The target is a NIPSNAP domain-containing protein from the Terrabacteria group.

Target sequence: MRIELTRFRVREGARAKVDEWMAFLNENEDAVRETLEPEEMYVETIFHEVVDNVDYLYWYSVQGESGQSVNHSEHWLDKHHVAFWKECIDDTYPGEDLTPRVHMVPQRVEAAMVPLVCE

Starting nanobody, numbered sequentially along the chain: EVQLVESGGRLVRTGGSLRLSCAASGFGRGMSAAGWFRQAPGKEREVVAAIDLFDGSTWHADSVKGRFTISRDNAKNTVYLQMNSLKPEDTAVYYCAAAKGFSLNPEFFKYWGQGTQVTVSS

Here is the predicted structure of the unmutated complex.
């Protein structure tokens, strides 16, 4: 099980585009779910913070060990998602990994975080 | 935990060819760039080639352009470096590296393999 939290910086002036991006994901919930299962992505949450007028996006994920990479996805949602990423994320700022210290999940929830059998 | 494992390094004659492979595992959704670096004895590590794993766009250092080609097989989570027309100055330890995000900036490559030795003899 991989638990990750990574901070990315938003490009100056891209907040409105980030709002479009988040709305796109929220409005296409079924398609998002289709992309998550092949990746063994059990939880993916995006947080948004503004510090001194600079926008940051935090990517929190709980993922299995054998999931497919988004890089080989042909799914239409992932194509739009990556296009938004390239438009919104500041590529002059390296993504920063935060270290997980404690991960607390009820046993019944943890037991559900397994690959689908039909794959 | 991201793991990168290089293979394929060996001794070859000048003018020969070699293909390096980098098997990748443990990538999350944000791991979108890969590259090959090399370090010759007594020299600083230098970037050789880099690739955006989503759209396949590539960059190659001038010293290898036309001779080396970076490529990927996303279905196998593998990155390759095809090395042709090898010269003694290509002798080095070659490292596979990866970055989160889609930048090919060498400074953003934070995940590294153990290295594989390539030796080019006269």

All structures and binding outcomes here are computed predictions, not measurements.

The first mutant carries F108D in the binder's CDR3, where Phe108 rests against the target loop of Asp91, Thr92, Tyr93 and Pro94. Compared with the starting design, F108D is predicted to bind more loosely. No reliable binding pose emerges, so there are no new contacts to inspect. A short, charged side chain presumably cannot replace the ring's packing, and the edit is dropped.

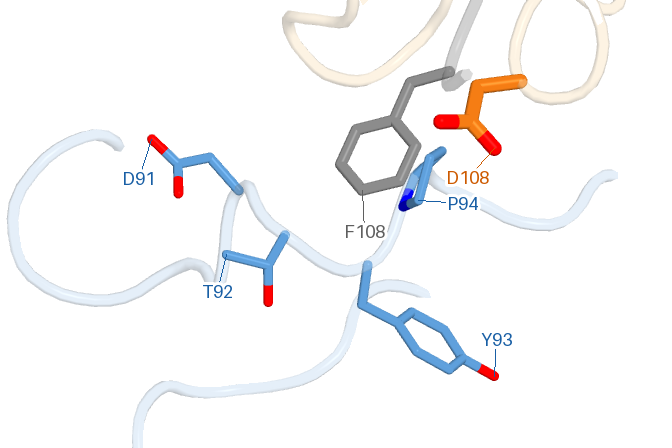
F108D beside target Asp91, Thr92, Tyr93 and Pro94, with the old side chain in gray, the new one in orange and target residues in blue. The close-ups each come from a single predicted structure, whose polar contacts are dashed; the text goes by what most predictions agree on, which may be fewer bonds.

S32N alters a binder CDR1 serine that hydrogen-bonds to target Asn71. Were the binder to take on this edit, the expected result would be improved binding. Asn32 keeps the hydrogen bond and also packs against Asn71, although binder Lys100 loses its bond to target Thr6. The larger side chain seems to reach the target helix better, and this becomes the best design so far.

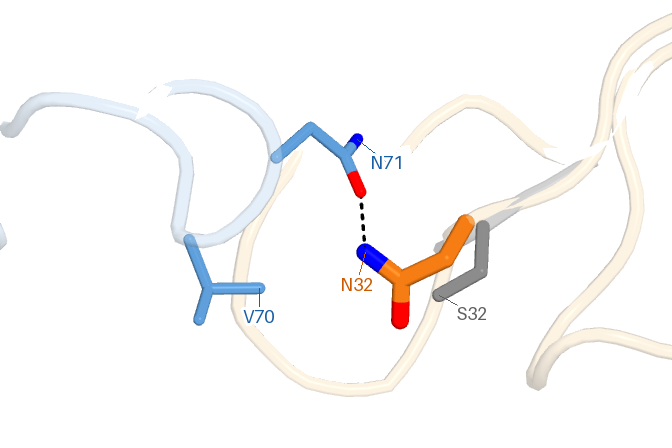
S32N with target Val70 and Asn71.

With Asn32 in place, F108D again replaces the binder ring lying along target residues Asp91 to Pro94. This mutant's predicted affinity sinks below that of the best design so far. The complex again cannot be placed with confidence. Lost packing and a negative charge near target Asp91 are plausible causes, and the binder keeps Phe108.

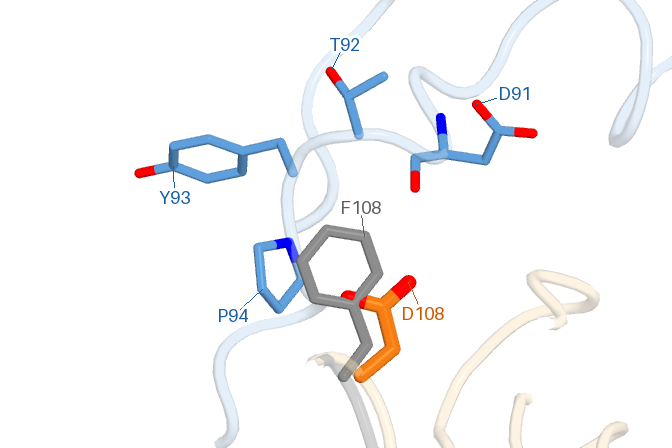
F108D in the Asn32 background, with target Asp91, Thr92, Tyr93 and Pro94.

G30T+M31Q changes two CDR1 neighbors: binder Gly30 has no consistent contact, and Met31 only grazes target Asn71. The pair is likely an improvement. Thr30 packs against target Phe8 and Trp59, while Gln31 hydrogen-bonds to target Glu4 and, through its backbone, to Asn71. Covering aromatic surface and adding a polar contact could both help, so neither edit gets sole credit. Both are carried forward.

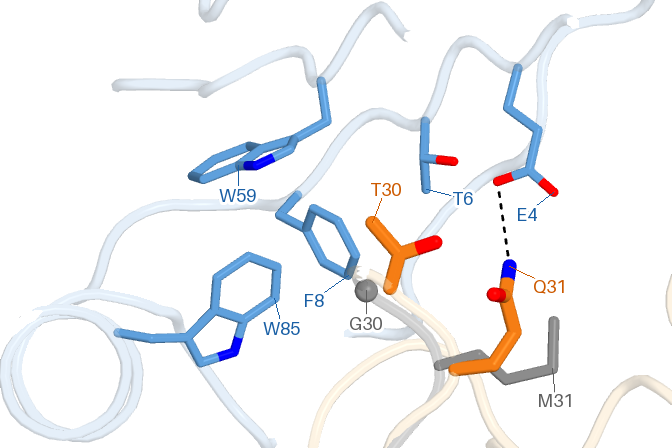
G30T+M31Q with target Glu4, Thr6, Phe8, Trp59 and Trp85.

L53R+F108D replaces binder Leu53, a CDR2 residue leaning on target Asn71, along with the ring that covers the target's Asp91 to Pro94 loop. Against the best design so far, it produces looser modelled binding. Arg53 still meets Asn71, but Asp108 reaches only Pro94. The shrunken loop contact fits the earlier F108D results, though the arginine may share the cost. Neither edit is kept.

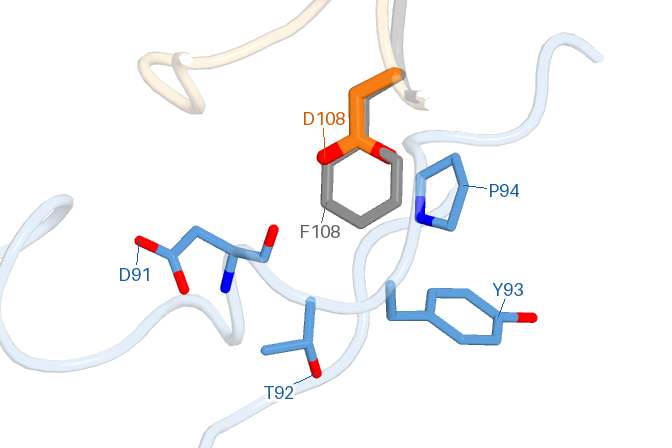
The F108D edit of this pair, with target Asp91, Thr92, Tyr93 and Pro94.

K100Y+F102W edits two CDR3 residues. Binder Lys100 forms salt bridges with target Glu4 and Asp97, hydrogen-bonds to Thr6 and lies against Phe8, while binder Phe102 sits on target Val82, Trp85 and Lys86. Adopting both would bring a predicted loss of binding. Tyr100 packs in the same area and hydrogen-bonds to Asp97, and Trp102 adds target Val70 and Asn71 to its contacts. Both salt bridges are gone, however, which may outweigh the added contact, though the edits are not separated. The pair is set aside.

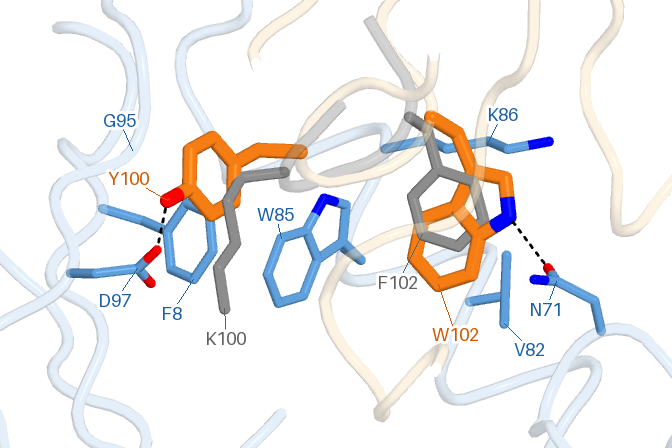
K100Y+F102W with target Phe8, Asn71, Val82, Trp85, Lys86, Gly95 and Asp97.

Q31I removes the binder amide that hydrogen-bonds to target Glu4, at a position whose backbone bonds to target Asn71. The mutant's computed affinity rises above that of the best design so far. Ile31 keeps only the backbone bond, but binder Gly28 gains a main-chain hydrogen bond with target Val70, and binder Lys100 now touches target Gly95. A beta-branched residue may favor a CDR1 shape that is worth more than the lost bond. Ile31 is carried forward.

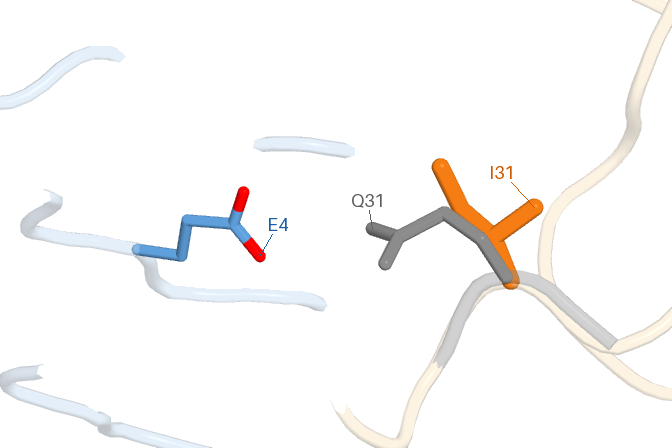
Q31I with target Glu4.

D52E lengthens a binder CDR2 acid that pairs with target Lys86. The edit is likely a wash. Glu52 makes the same salt bridge, suggesting that this contact tolerates either length, while elsewhere binder Lys110 loses its bridge to target Glu96. The design retains Asp52.

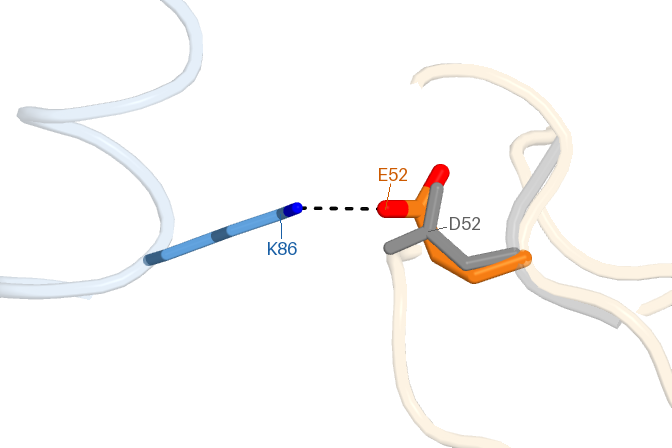
D52E with target Lys86.

F102M puts a flexible chain in place of the binder ring on target Val82, Trp85 and Lys86. Relative to the best design so far, it gives far looser predicted binding. Met102 leaves that helical patch and merely brushes target Asp91, and binder residues 28, 31 and 32 lose their hydrogen bonds to target Val70 and Asn71. The ring appears to help seat CDR1 as well as itself, and it stays.

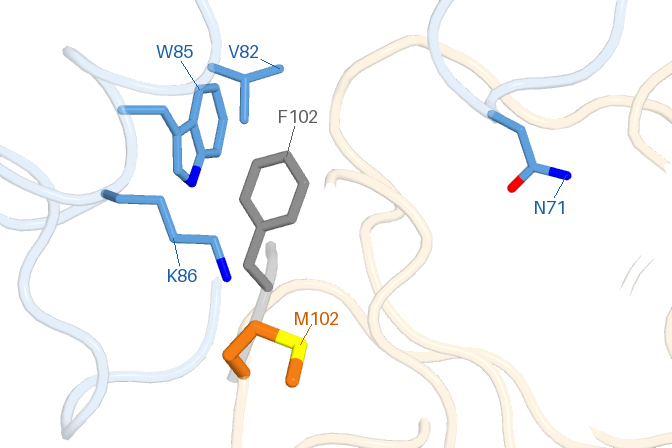
F102M with target Asn71, Val82, Trp85 and Lys86.

L53G+F102Y strips away the binder leucine touching target Asn71 and adds a hydroxyl to the ring on target Val82, Trp85 and Lys86. Were the binder to take on both, a large loss of binding would be expected. The model offers no trustworthy pose, so contacts cannot explain the result. A floppier CDR2 or a poorly accommodated hydroxyl could be responsible, and both edits are dropped.

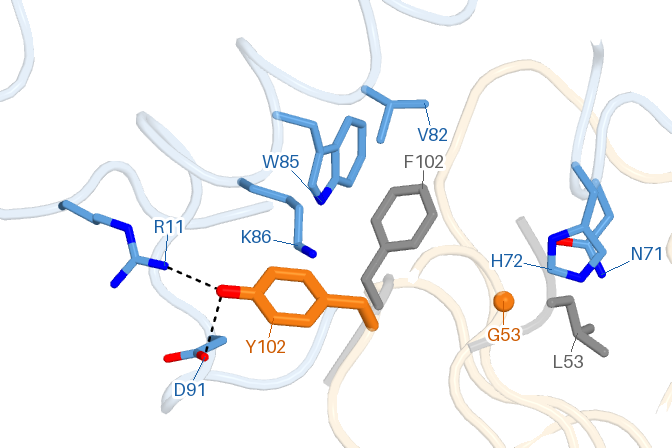
L53G+F102Y with target residues including Asn71, His72, Val82, Trp85 and Lys86.

L53R now comes alone, replacing the binder leucine beside target Asn71. Its predicted affinity falls below that of the best design so far. Arg53 still packs against Asn71, but the backbone bonds from binder Gly28 and Ile31 to target Val70 and Asn71 disappear. The long, charged side chain may disturb how CDR1 meets the same helix. Leu53 is retained.

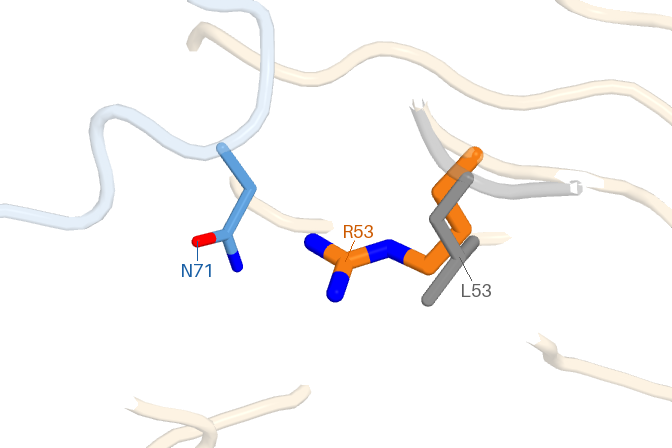
L53R with target Asn71.

I31P+D52L replaces binder Ile31, whose backbone bonds to target Asn71, and binder Asp52, a partner of target Lys86. The combination is likely a major setback. Pro31 touches target Trp85 but lacks the bond to Asn71, and Leu52 finds no lasting contact. Proline constrains the loop and has no backbone NH, while leucine cannot form a salt bridge, so either could account for the loss. Neither is adopted.

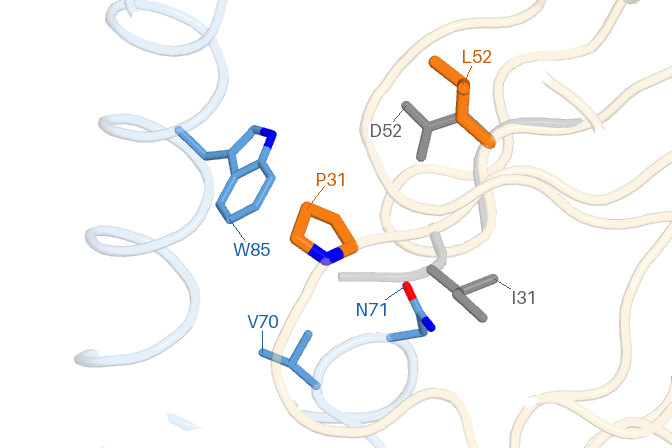
I31P+D52L, with the old binder laid onto the new pose near target Val70, Asn71 and Trp85.

G28K+Y111I changes binder Gly28, which shares a main-chain hydrogen bond with target Val70, and binder Tyr111 in CDR3, which bonds to target Asp97. Compared with the best design so far, it produces much looser computed binding. Lys28 gains a salt bridge with target Glu4, but the Val70 bond is lost and Ile111 makes no stable contact. The new charge pair apparently cannot make up for what the two edits remove, and the mutant is discarded.

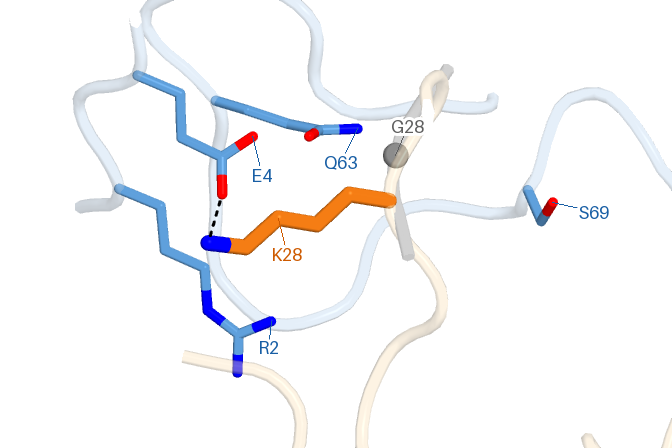
The G28K edit of this pair, with target Arg2, Glu4, Gln63 and Ser69.

G28D alone places an acid at the binder glycine that bonds to target Val70. Taking it on would mean a large predicted loss of binding. Asp28 pairs with target Arg2 but sits near the like-charged Glu4, and the main-chain bond is gone. Repulsion may contribute, as may simply adding a side chain where the loop approaches the target closely. Gly28 stays.

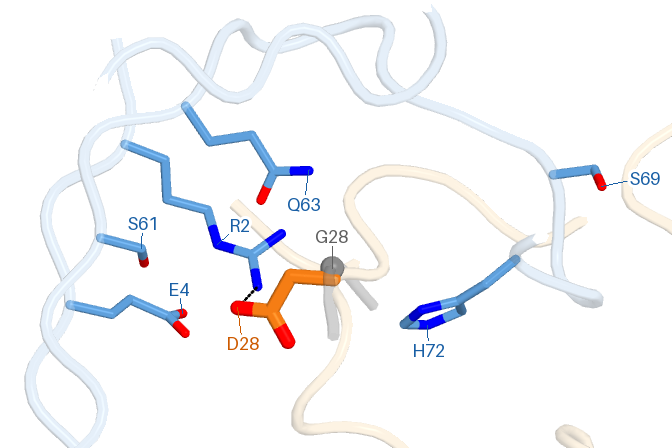
G28D with target Arg2, Glu4, Ser61, Gln63, Ser69 and His72.

I31V+L104F trims binder Ile31, bonded through its backbone to target Asn71, and enlarges binder Leu104, a CDR3 residue with no regular target contact. The mutant's modelled affinity stays about level with the best design so far. Val31 preserves the bond, and Phe104 remains unengaged. This fits the idea that a beta-branched residue at 31 serves mainly to shape the loop. Neither edit is carried forward.

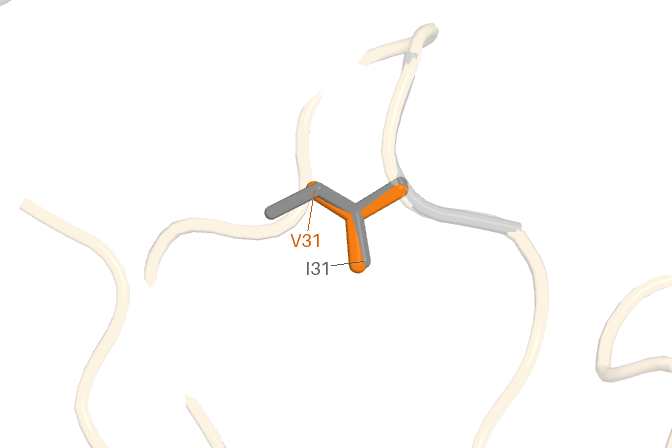
The I31V edit of this pair, with no target residue near enough to draw.

G101Q adds a side chain to a binder CDR3 glycine in light contact with target Phe8 and Trp85. It is likely a severe setback. Gln101 packs against Phe8 and hydrogen-bonds to Trp85 and the backbone of target Asp90 and Tyr93, but the binder shifts. Its Gly28 and Arg29 lose hold of target Val70, and Arg29 also loses its salt bridge to target Asp78. There is probably too little room for glutamine in the original pose, so glycine is kept.

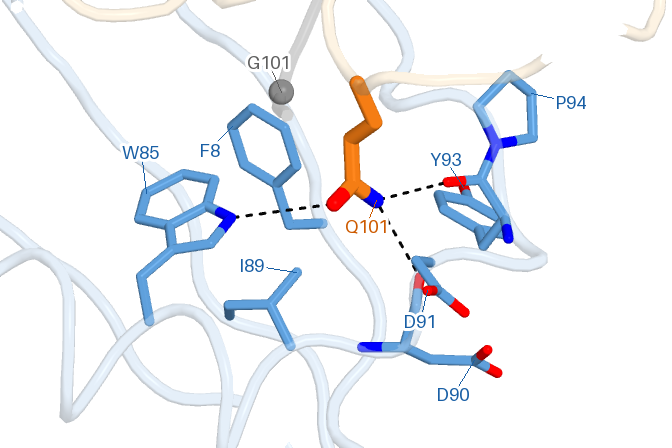
G101Q with target Phe8, Trp85, Ile89, Asp90, Asp91, Tyr93 and Pro94.

G28A adds just a methyl group where the binder backbone bonds to target Val70. Set against the best design so far, it yields far looser predicted binding. Ala28 skims target Glu4 and Gln63, and the Val70 bond is lost, as it is with lysine and aspartate. Charge therefore cannot be the common cause. The loop more likely needs glycine's small size or backbone freedom, and the edit is dropped.

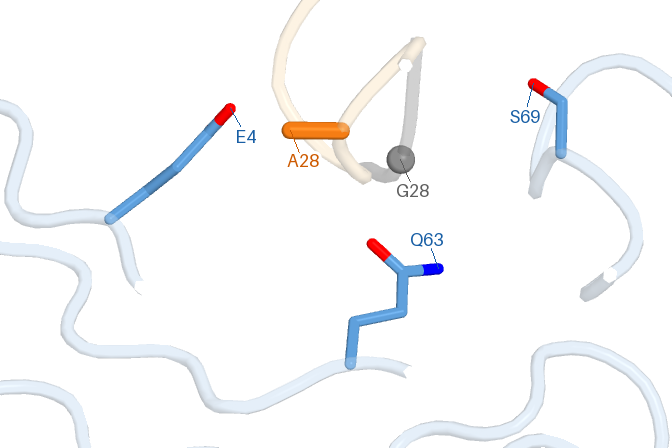
G28A with target Glu4, Gln63 and Ser69.

N32Y puts an aromatic ring at binder Asn32, which hydrogen-bonds to and rests against target Asn71. Were the binder to take on N32Y, the predicted result would be improved binding. Tyr32 gives up the hydrogen bond but packs against target Val70, Asn71, Val82 and Trp85. Binder Phe54 gains a backbone bond to Asn71, while binder Gly28 loses its bond to Val70, so that bond is not indispensable. Filling this largely hydrophobic patch probably outweighs the losses, and Tyr32 is kept.

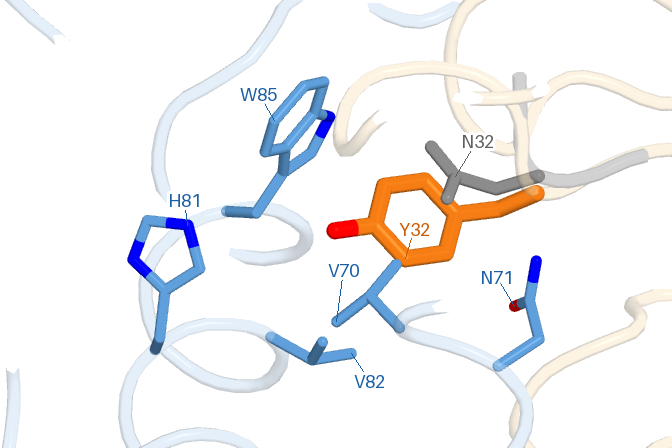
N32Y with target Val70, Asn71, His81, Val82 and Trp85.

The best design overall differs from the start by G30T+M31I+S32Y. It is predicted to bind far better than the starting nanobody, and its interface is modelled with confidence.

Final sequence: EVQLVESGGRLVRTGGSLRLSCAASGFGRTIYAAGWFRQAPGKEREVVAAIDLFDGSTWHADSVKGRFTISRDNAKNTVYLQMNSLKPEDTAVYYCAAAKGFSLNPEFFKYWGQGTQVTVSS

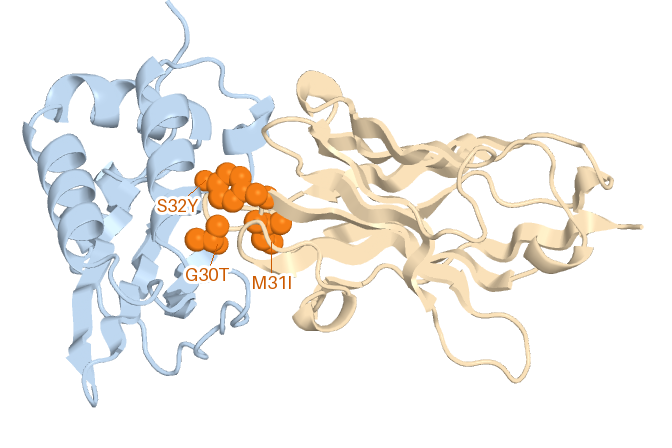
The whole final complex, with the target in pale blue, the binder in pale orange and the side chains that differ from the start as orange spheres.

The predictions favor a binder that covers the target's helical patch around Val82 and Trp85 with aromatic rings, namely binder Tyr32 and Phe102, with Phe54 alongside. Binder Phe108 supplies another ring for the target loop at Thr92 to Pro94. In CDR1, a beta-branched hydrophobic residue suits position 31, and Thr30 meets target Phe8, Trp59 and Trp85, although its benefit is never isolated. Leucine suits binder position 53, against target Asn71.

Around this packing, the favored design matches the target's charges. Binder Arg29 pairs with target Glu39, Glu44 and Asp78, binder Lys100 with target Glu4 and Asp97, and binder Lys110 with target Glu96. Acids at binder positions 52 and 55 meet target Lys86, with aspartate and glutamate serving about equally at 52.

The predictions argue against side chains at binder Gly28, bulk at Gly101, aspartate at 108, methionine at 102 and arginine at 53. Proline at 31 and removal of the charge at 52 or 100 also look unfavorable, though they appear only in paired edits. Above all, they disfavor new polar contacts that come at the price of unseating the binder's loops.